# Mutational analysis of a nanobody at the helical surface of FAM136A

The chemical problem posed by this site is one of mixed character. The target, protein FAM136A from Brachionus, presents a largely helical surface on which greasy side chains (Val8, Ile12, Met63, Met67) lie close to an acid (Asp16), a base (Arg21) and several glutamines (Gln24, Gln60, Gln71). A binder must cover the former without leaving the latter unsatisfied.

The binder is a nanobody that reaches this surface mainly through its third complementarity-determining region, CDR3. Both chains are numbered sequentially from the first residue shown.

Target sequence: MENFANKVQEEIDSIDREYLRKIQGNMFRCNANCCDNPNISQTDLERCLETCSHPAVKAQQFMNQQMQEIQDRVQRCLMSCADEIKDKAMFNKAEDLVNSAEMKKCSAKCEDEMLKILPNYTKKMREWLSKGNNL

Starting nanobody sequence: DVQLVESGGGLVQAGGSLGLSCAASGTDSSKYDVGWYRQAPGKQREMVATSTSGGITNYADSAKGRFTISRDNAKNTVYLQMNSLKPEDTAVYYCNYEYKIHRYFSLEYWGQGTQVTVSS

Predicted complex (target, then binder):
């Protein structure tokens, strides 16, 4: 059984190897250079280290925004499933509808649709990260 | 969510006990980090208890010693046993399932909440 969560994990792992780890490695090398400077004050060292973090922070903020958009779409699809089933199952035993065959079928449809859309998000992620926007 | 349904909330006197449950559909709950959160009127939502997929539990200081999170993976259900309840525990309690994708990113699902009211 293919799982949307597993596919998202695979794509994010690929983006991590291609872009995010490199940004993090650059931050660590930048930090080392700050520390190697014997002529700066403690306060200036802290500022140096903070400046080193800016590209990594911006990349993480962008990625979090994309992940939140994906999550919001999944949630809306699942809520639409629940609403549709409540409309049809306006019946005495509406509790436990979450385990119903209708809910399982609708959830699987949501996963299929999200799998089709996922490449749009991962393409946007790679394009943003490759350009170094906001670095 | 993955459809999460909380149950077990209600009115209870101070010093009493209450058990909450959270049933999940459409997935293997053993792969998720799970948690209980609560939100009192006018306050921000706060963590109460969490359990990682590897079985490590954490509790807020306000819950430690009184509350116990547990799982029944065969039923895809997570529980919160609340003992020695205080009026301060009055809140809407939410179930959360989190699937970690990456060291920085997760997919999160929330239930709609169940009211717990503790009278003095």
């Amino acid at each position: 059984m293919e799982n949307f969560a597993n596919k998202v994990q695979e794509e994010i792992d690929s983006i991590d190897r291609e872009y995010l780890r490199k940004i993090q490695g650059n931050m660590f090398r930048c930090n080392a250079n700050c520390c190697d400077n014997p002529n700066i004050s403690q306060t200036d060292l802290e500022r140096c280290l903070e400046t080193c973090s800016h590209p990594a922070v911006k990349a993480q903020q962008f990625m979090n925004q994309q992940m939140q958009e994906i999550q919001d779409r999944v949630q809306r699809c699942l809520m639409s499933c629940a609403d549709e089933i409540k409309d049809k199952a306006m019946f005495n035993k509406a509790e436990d509808l979450v385990n119903s065959a209708e809910m399982k079928k609708c959830s699987a449809k949501c996963e299929d649709e999200m799998l089709k859309i996922l490449p749009n998000y991962t393409k946007k992620m790679r394009e943003w990260l490759s350009k170094g926007n906001n670095l | 969510d993955v459809q999460l349904v909380e149950s077990g909330g209600g009115l209870v006197q101070a010093g009493g006990s209450l058990g909450l449950s959270c049933a999940a559909s459409g997935t293997d709950s053993s792969k998720y980090d799970v948690g209980w959160y609560r939100q009192a009127p006018g306050k921000q939502r706060e963590m109460v208890a969490t359990s990682t997929s590897g079985g490590i539990t954490n509790y807020a200081d306000s819950a430690k010693g009184r509350f116990t999170i547990s799982r029944d993976n065969a039923k895809n259900t997570v529980y919160l046993q609340m003992n020695s309840l205080k009026p301060e525990d009055t809140a809407v309690y939410y179930c959360n399932y989190e699937y970690k994708i990456h060291r920085y990113f997760s997919l999160e699902y929330w239930g709609q909440g169940t009211q717990v009211t503790v009278s003095s």

The structures and binding effects described here are all computed: they are reasonable estimates from a structure prediction model, and none has been measured. Each variant is built on the baseline, the best design so far, and its mutations are carried forward only if it replaces that baseline.

## 1. I101R

Ile101 of the binder sits in CDR3, where it rests against Val8, Gln9 and Ile12 of the target. The mutation replaces this hydrocarbon side chain with a long, charged one. Summary for I101R: a large predicted setback, so the baseline stands. The model no longer places Arg101 with confidence. A likely reason is that a positive charge is poorly accommodated beside Val8 and Ile12.

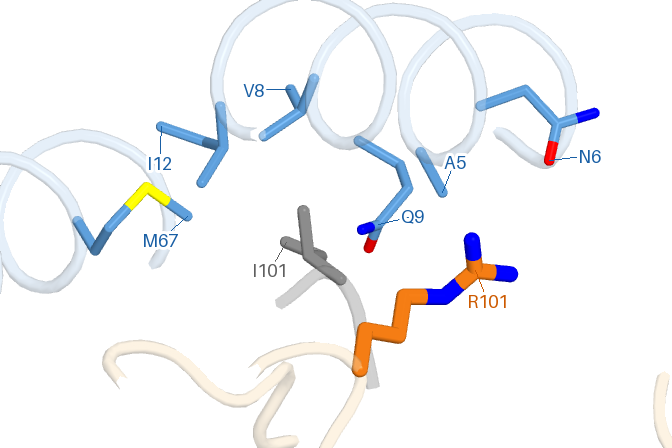
Close-up of I101R, with the old side chain in gray, the new one in orange and target residues, including Val8, Gln9 and Ile12, in blue. Throughout, dashed lines are the polar contacts of just the one model drawn; the text counts only contacts that most of the models share.

## 2. Y109W

Tyr109, near the end of CDR3, only grazes the target's Val74, Gln75 and Leu78. Tryptophan offers a larger aromatic surface at the same place. For the Y109W variant, we'd expect binding to be on par with the baseline's, and the baseline is kept. Trp109 makes equally light contact, now with Gln71, Val74 and Gln75. The extra ring area presumably finds little additional surface to cover.

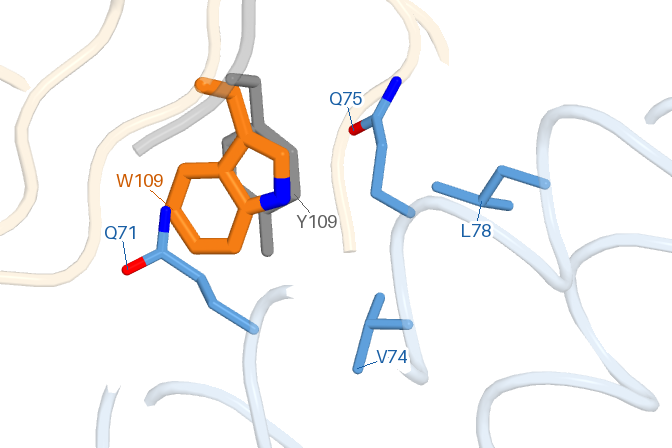
Close-up of Y109W beside target residues Gln71, Val74, Gln75 and Leu78.

## 3. R103Q

Arg103 in CDR3 forms a salt bridge with the target's Asp16 and a hydrogen bond to Gln24, although it also lies near the like-charged Arg21. Glutamine remains polar but carries no charge. Against the target, the R103Q form is predicted to perform far worse than the baseline, which is retained. Gln103 has no reliably predicted position. The probable cause is the lost salt bridge, which a neutral side chain cannot replace.

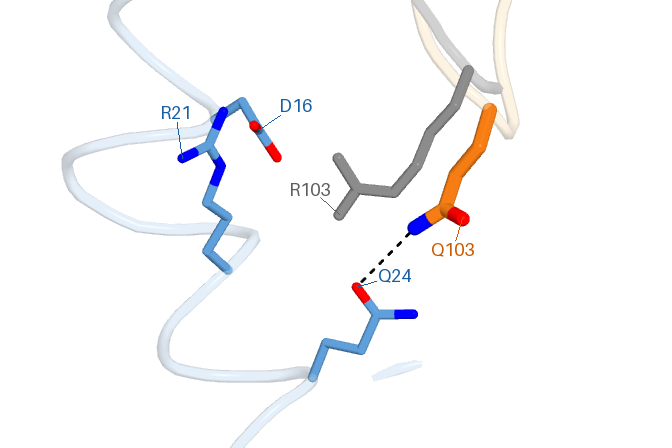
Close-up of R103Q beside target residues Asp16, Arg21 and Gln24.

## 4. Y109A

This variant returns to Tyr109 and its light contacts with Val74, Gln75 and Leu78, this time cutting the side chain back to a methyl group. The Y109A variant is thought to leave this binder just as able to bind the target, and the baseline is unchanged. Ala109 has no lasting contact with the target, while the binder's Tyr104 now also rests against Gln24. The original ring seems to contribute little here.

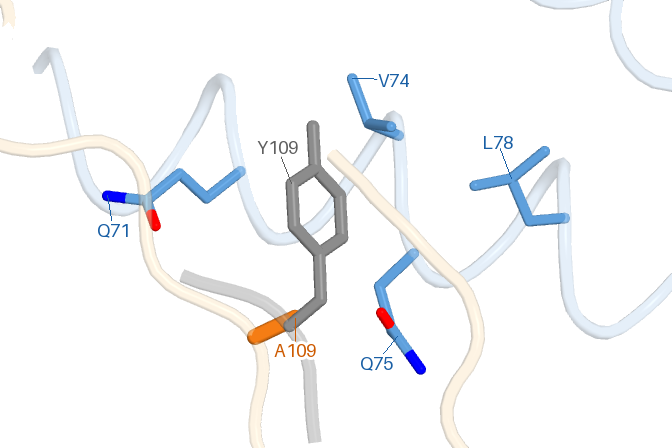
Close-up of Y109A beside target residues Gln71, Val74, Gln75 and Leu78.

## 5. I101V + L107F

Two CDR3 residues change together. Ile101 covers Val8, Gln9 and Ile12 of the target, and Leu107 lies against Ala5 and Gln71. One mutation trims a hydrophobic side chain, and the other enlarges one. Computed for I101V + L107F: essentially unaltered binding to the target, so neither mutation is carried forward.

Val101 keeps its predecessor's contacts and adds Met67, while Phe107 reaches Val8, Met67, Ile70 and Gln71. Gly26 and Asp28 of the binder gain contacts with Met1 and Glu2, but Gln3 and Val5 lose theirs with Met103 and Val98. Gains and losses may simply offset each other, and this variant cannot separate the two mutations.

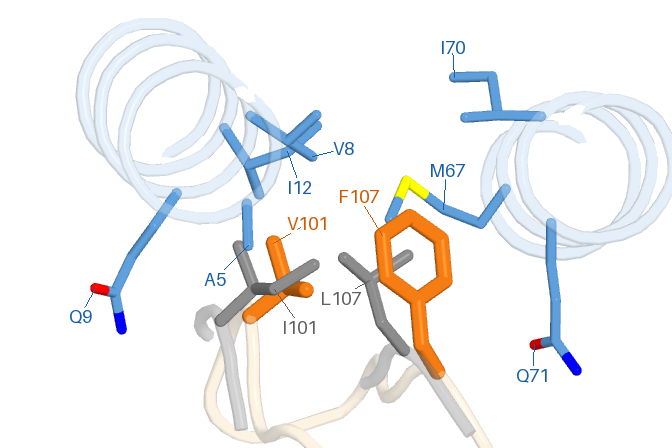
Close-up of I101V + L107F beside target residues including Val8, Gln9, Met67 and Gln71.

## 6. Y104I

Tyr104 in CDR3 hydrogen-bonds to the target's Gln24 and lies against Gln60. Isoleucine is hydrophobic and has no polar group in its side chain. When introduced into this binder, Y104I is predicted to impair binding to the target, and the baseline remains. The position of Ile104 is uncertain in the model. An aliphatic side chain probably suits a place flanked by two glutamines poorly, since it cannot hydrogen-bond to either.

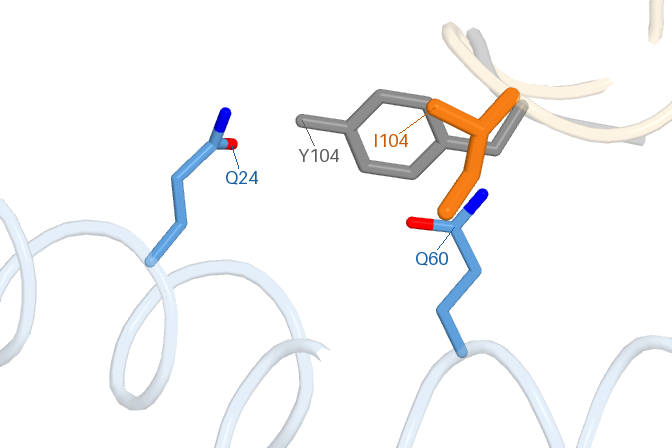
Close-up of Y104I beside target residues Gln24 and Gln60.

## 7. F105H + S106M

Phe105 in CDR3 fills a largely greasy area formed by the target's Ile12, Met63, Asn64 and Met67, while its neighbor Ser106 only brushes Met67. The variant makes the first position more polar and the second more hydrophobic. Summary for F105H + S106M: a large predicted setback, with the baseline left in place. Neither new side chain is placed confidently. Loss of the phenylalanine is a plausible cause, as histidine is smaller and more polar, but the contribution of S106M is not isolated.

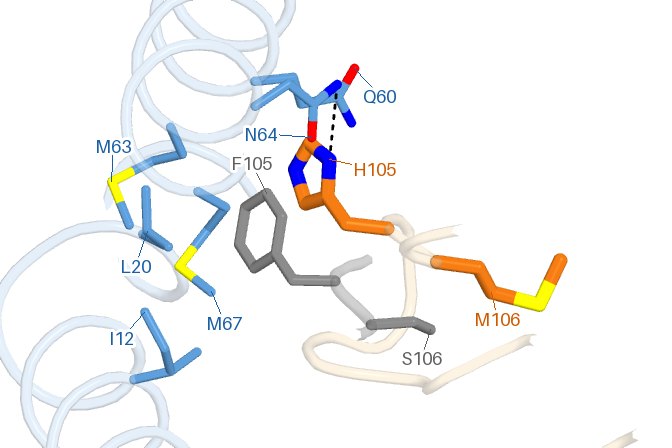
Close-up of F105H + S106M beside target residues including Ile12, Met63, Asn64 and Met67.

## 8. Y99F + E108T

Tyr99 rests on the target's Ala5 and hydrogen-bonds to Asn6. Glu108, also in CDR3, bonds to Gln71 through its backbone. The mutations remove a hydroxyl group from the first and the negative charge from the second. For the Y99F + E108T variant, we'd expect binding to be about on par with the baseline's, which is not replaced. Phe99 loses the bond to Asn6 but lies against Ala5 and Gln9, and Thr108 keeps the backbone bond. The preserved contacts are consistent with little net change.

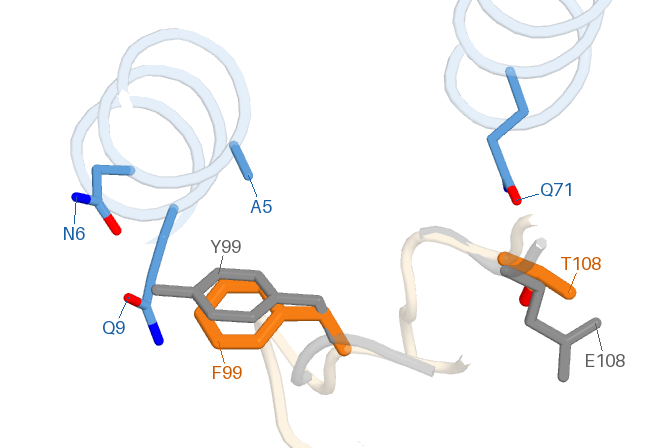
Close-up of Y99F + E108T beside target residues Ala5, Asn6, Gln9 and Gln71.

## 9. R103N + Y109V

Arg103 holds Asp16 through a salt bridge and Gln24 through a hydrogen bond; Tyr109 makes slight contact with Val74, Gln75 and Leu78. Here the arginine becomes a short, neutral side chain and the tyrosine a small aliphatic one. Against the target, the R103N + Y109V form is predicted to perform far worse than the baseline, so both mutations are dropped. Neither residue has a dependable position. R103N is the likelier cause, because R103Q alone is similarly harmful while Y109W and Y109A are tolerated, though the pair is not separated directly.

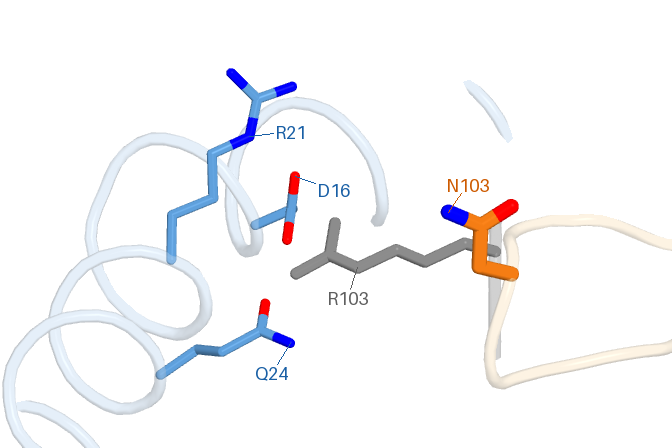
Close-up of R103N, from the R103N + Y109V variant, beside target residues Asp16, Arg21 and Gln24.

## 10. H102R + R103N

His102 lies against the target's Ile12 and Asp16 and hydrogen-bonds to Asp16, next to the salt bridge made by Arg103. Together the mutations move the arginine one position back along the loop and leave asparagine in its old place. The H102R + R103N variant is thought to leave this binder far less able to bind the target, and the baseline persists. Both new residues are poorly defined in the model. An arginine at 102 apparently does not substitute for one at 103, but the two effects cannot be told apart.

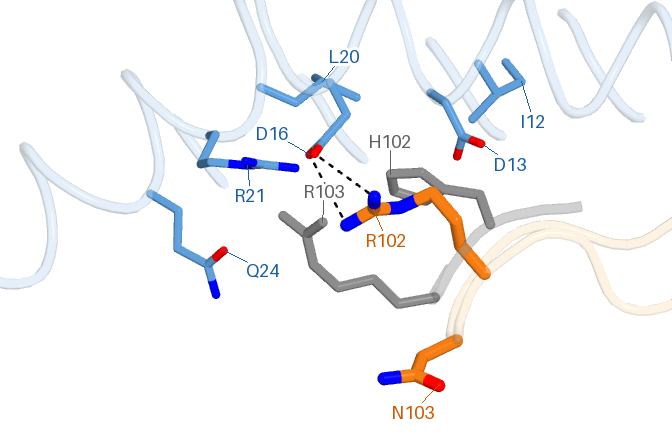
Close-up of H102R + R103N beside target residues including Ile12, Asp16, Arg21 and Gln24.

## 11. R103E

The same Arg103, with its salt bridge to Asp16 and hydrogen bond to Gln24, is now replaced by an acid, which reverses the charge. Glutamate could in principle attract the nearby Arg21. Computed for R103E: far weaker binding to the target, and the baseline holds. Glu103 is not placed with confidence. Repulsion from Asp16 is the likely reason, and any attraction to Arg21 does not appear to compensate.

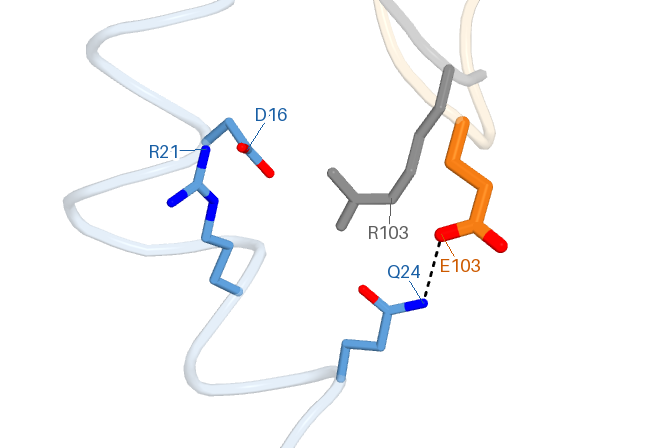
Close-up of R103E beside target residues Asp16, Arg21 and Gln24.

## 12. I101V

Ile101, in contact with Val8, Gln9 and Ile12 of the target, becomes the slightly smaller valine, this time with Leu107 left intact. When introduced into this binder, I101V is predicted to improve binding to the target. The variant becomes the new baseline, and Val101 is carried forward.

Val101 touches Val8 and Gln9 but no longer Ile12. Elsewhere, Ser25 reaches Met103, Gly26 forms a backbone hydrogen bond with Met1 and Thr27 bonds to Glu2, while Gln3 leaves Met103. The smaller side chain may let the binder settle closer at its CDR1 end. Since I101V + L107F brought no such gain, L107F appears to cancel the benefit.

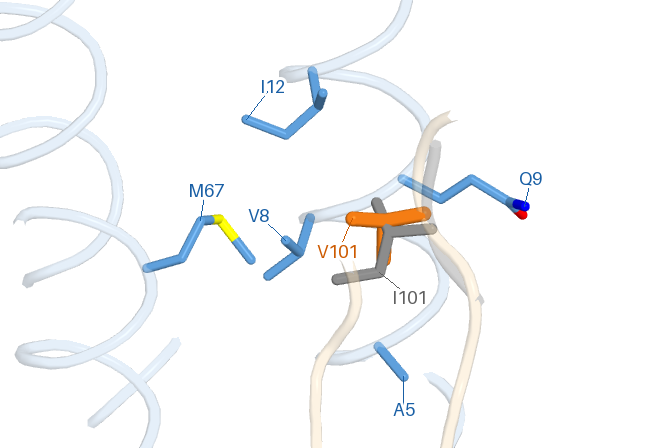
Close-up of I101V beside target residues including Val8, Gln9 and Ile12.

## 13. H102K

His102 still lies against Ile12 and hydrogen-bonds to Asp16 of the target. Lysine adds a full positive charge but gives up the aromatic ring. Summary for H102K: a large predicted setback, which leaves the Val101 baseline in place. Lys102 has no well-defined position. Charge alone would favor lysine near Asp16, so the loss more likely reflects the missing ring, which a flexible chain replaces poorly.

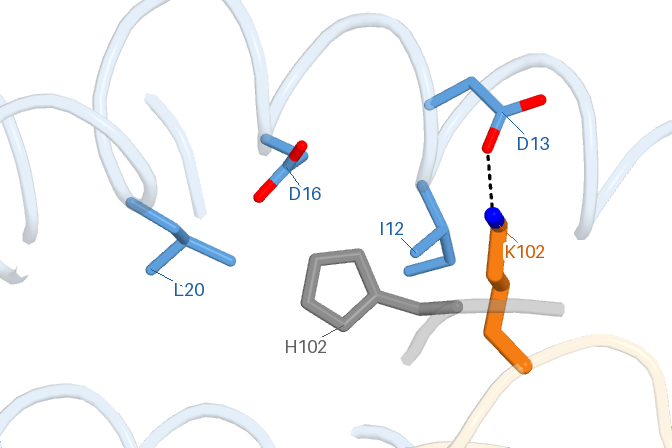
Close-up of H102K beside target residues including Ile12 and Asp16.

## 14. Y104R

In the current baseline, Tyr104 hydrogen-bonds to the target's Gln24. Arginine is not aromatic, but it is long and rich in polar groups. For the Y104R variant, we'd expect binding to be roughly on par with the baseline's, and the mutation is not kept. Arg104 lies against Gln60 instead of bonding to Gln24, and Phe105 loses its contact with Asn64. Unlike isoleucine, arginine has a polar end that suits these glutamines, which may explain why it is tolerated.

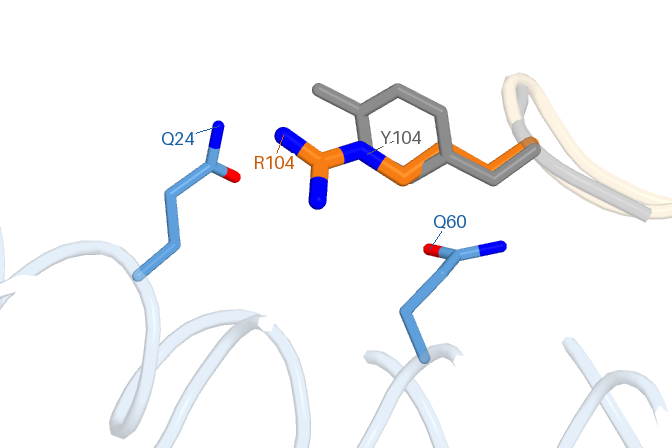
Close-up of Y104R beside target residues Gln24 and Gln60.

## 15. Y32S

Tyr32 belongs to CDR1 and makes only light contact with the target's Glu2 and Ala5. Serine keeps a hydroxyl group but removes the ring. Against the target, the Y32S form is predicted to perform worse than the baseline, which is retained. Ser32 has no stable contact, and the bonds from Gly26, Thr27 and Asp28 to Met1 and Glu2 disappear. The bulky ring probably helps to support this part of the binder, beyond its own slight contact.

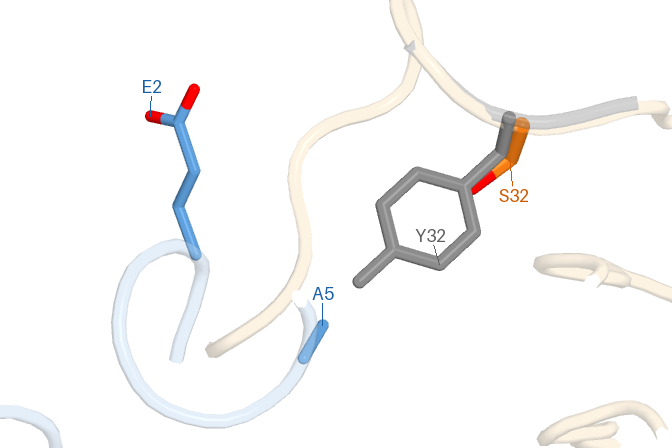
Close-up of Y32S beside target residues Glu2 and Ala5.

## 16. F105S + S106T

Phe105 now covers Gln60, Met63 and Asn64 of the target, and Ser106 skims Met67 and Gln71. The variant puts a small polar residue at 105 and adds a methyl group at 106. The F105S + S106T variant is thought to leave this binder far less able to bind the target, so the baseline is unchanged. Both positions become uncertain. Serine cannot fill the space of a phenylalanine, which is the probable cause, although S106T is not tested alone.

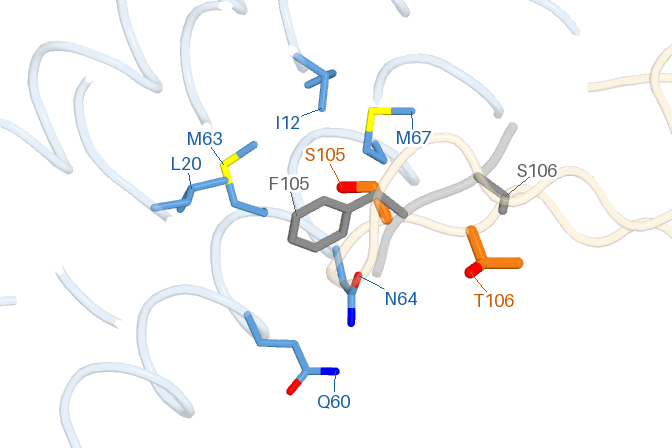
Close-up of F105S + S106T beside target residues including Gln60, Met63, Asn64 and Met67.

## 17. Y99F + E108Q

Tyr99 again rests on Ala5 and bonds to Asn6, and Glu108 bonds to Gln71 through its backbone. Phenylalanine returns at 99, now paired with glutamine at 108. Computed for Y99F + E108Q: tighter binding to the target. Both mutations join Val101 in the new baseline.

Phe99 lies against Ala5 and Gln9, and Gln108 keeps the backbone bond. Gln3 now contacts Met103 and Ser107, and Ser25 bonds to the backbone of Val98. Y99F + E108T also removed the acid's charge without a gain, but on an earlier baseline, so the credit cannot be assigned to either mutation.

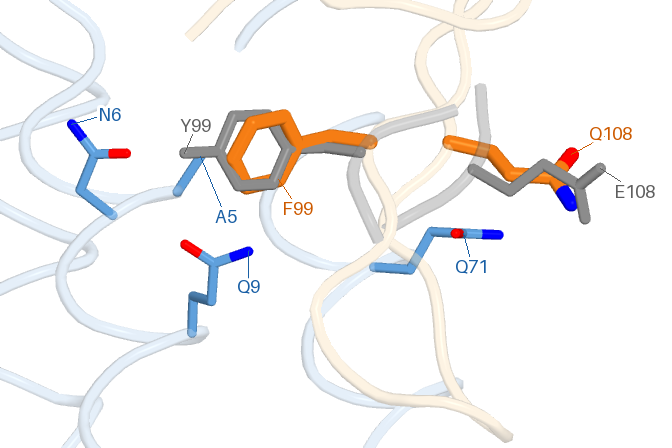
Close-up of Y99F + E108Q beside target residues Ala5, Asn6, Gln9 and Gln71.

## 18. G26A

Gly26 in CDR1 skirts the target's Met1 and Glu2. Alanine adds a single methyl group. When introduced into this binder, G26A is predicted to improve binding to the target, and it is carried forward. Ala26 touches only Glu2, lightly, and Ser25 loses its bond to the backbone of Val98. These contacts do not explain the gain; alanine's less flexible backbone is one possibility.

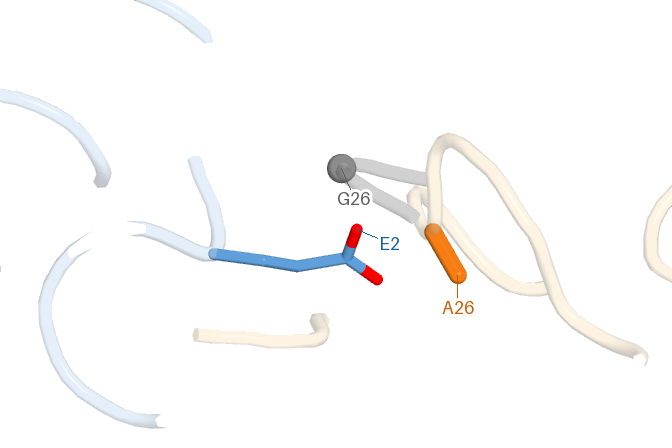
Close-up of G26A beside target residue Glu2.

## The final design

The overall best design is therefore the last baseline, which combines G26A, Y99F, I101V and E108Q. It is predicted to bind far better than the starting nanobody, although the model is only moderately confident in its interface.

Final nanobody sequence: DVQLVESGGGLVQAGGSLGLSCAASATDSSKYDVGWYRQAPGKQREMVATSTSGGITNYADSAKGRFTISRDNAKNTVYLQMNSLKPEDTAVYYCNYEFKVHRYFSLQYWGQGTQVTVSS

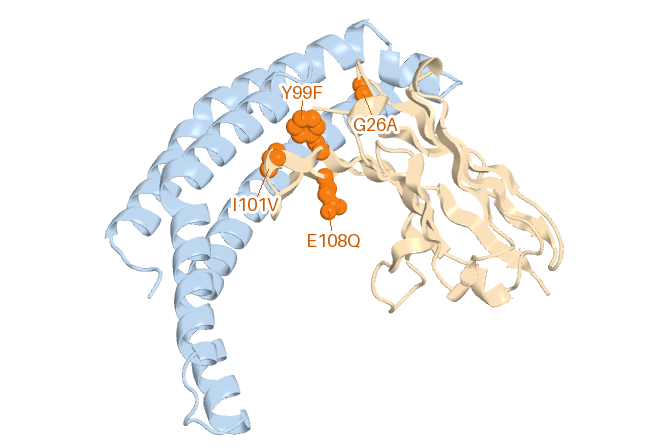
The whole final complex, with the target in pale blue, the binder in pale orange and the side chains that differ from the start as orange spheres.

## What this target wants from a binder

The predictions favor a CDR3 that matches each part of the surface in kind. Position 103 calls for arginine opposite Asp16: glutamine and glutamate each fail alone, and asparagine fails in both pairs that contain it. Position 102 favors histidine, and extra positive charge there is best avoided. Position 105 favors a large aromatic side chain over the methionines, with the caveat that both replacements came with a change at 106.

At 101, a compact aliphatic residue suits Val8 and Gln9; valine is preferred to isoleucine, and arginine is to be avoided. Position 104 needs a side chain with polar reach toward Gln24 and Gln60, so tyrosine or arginine serves and isoleucine does not. Leucine at 107 seems preferable to phenylalanine when valine occupies 101.

Other positions are more permissive or less certain. Position 109 tolerates both tryptophan and alanine. Phenylalanine at 99 with glutamine at 108 is favored as a pair. In CDR1, tyrosine at 32 is worth keeping over serine, and alanine at 26 is favored for reasons the contacts leave open.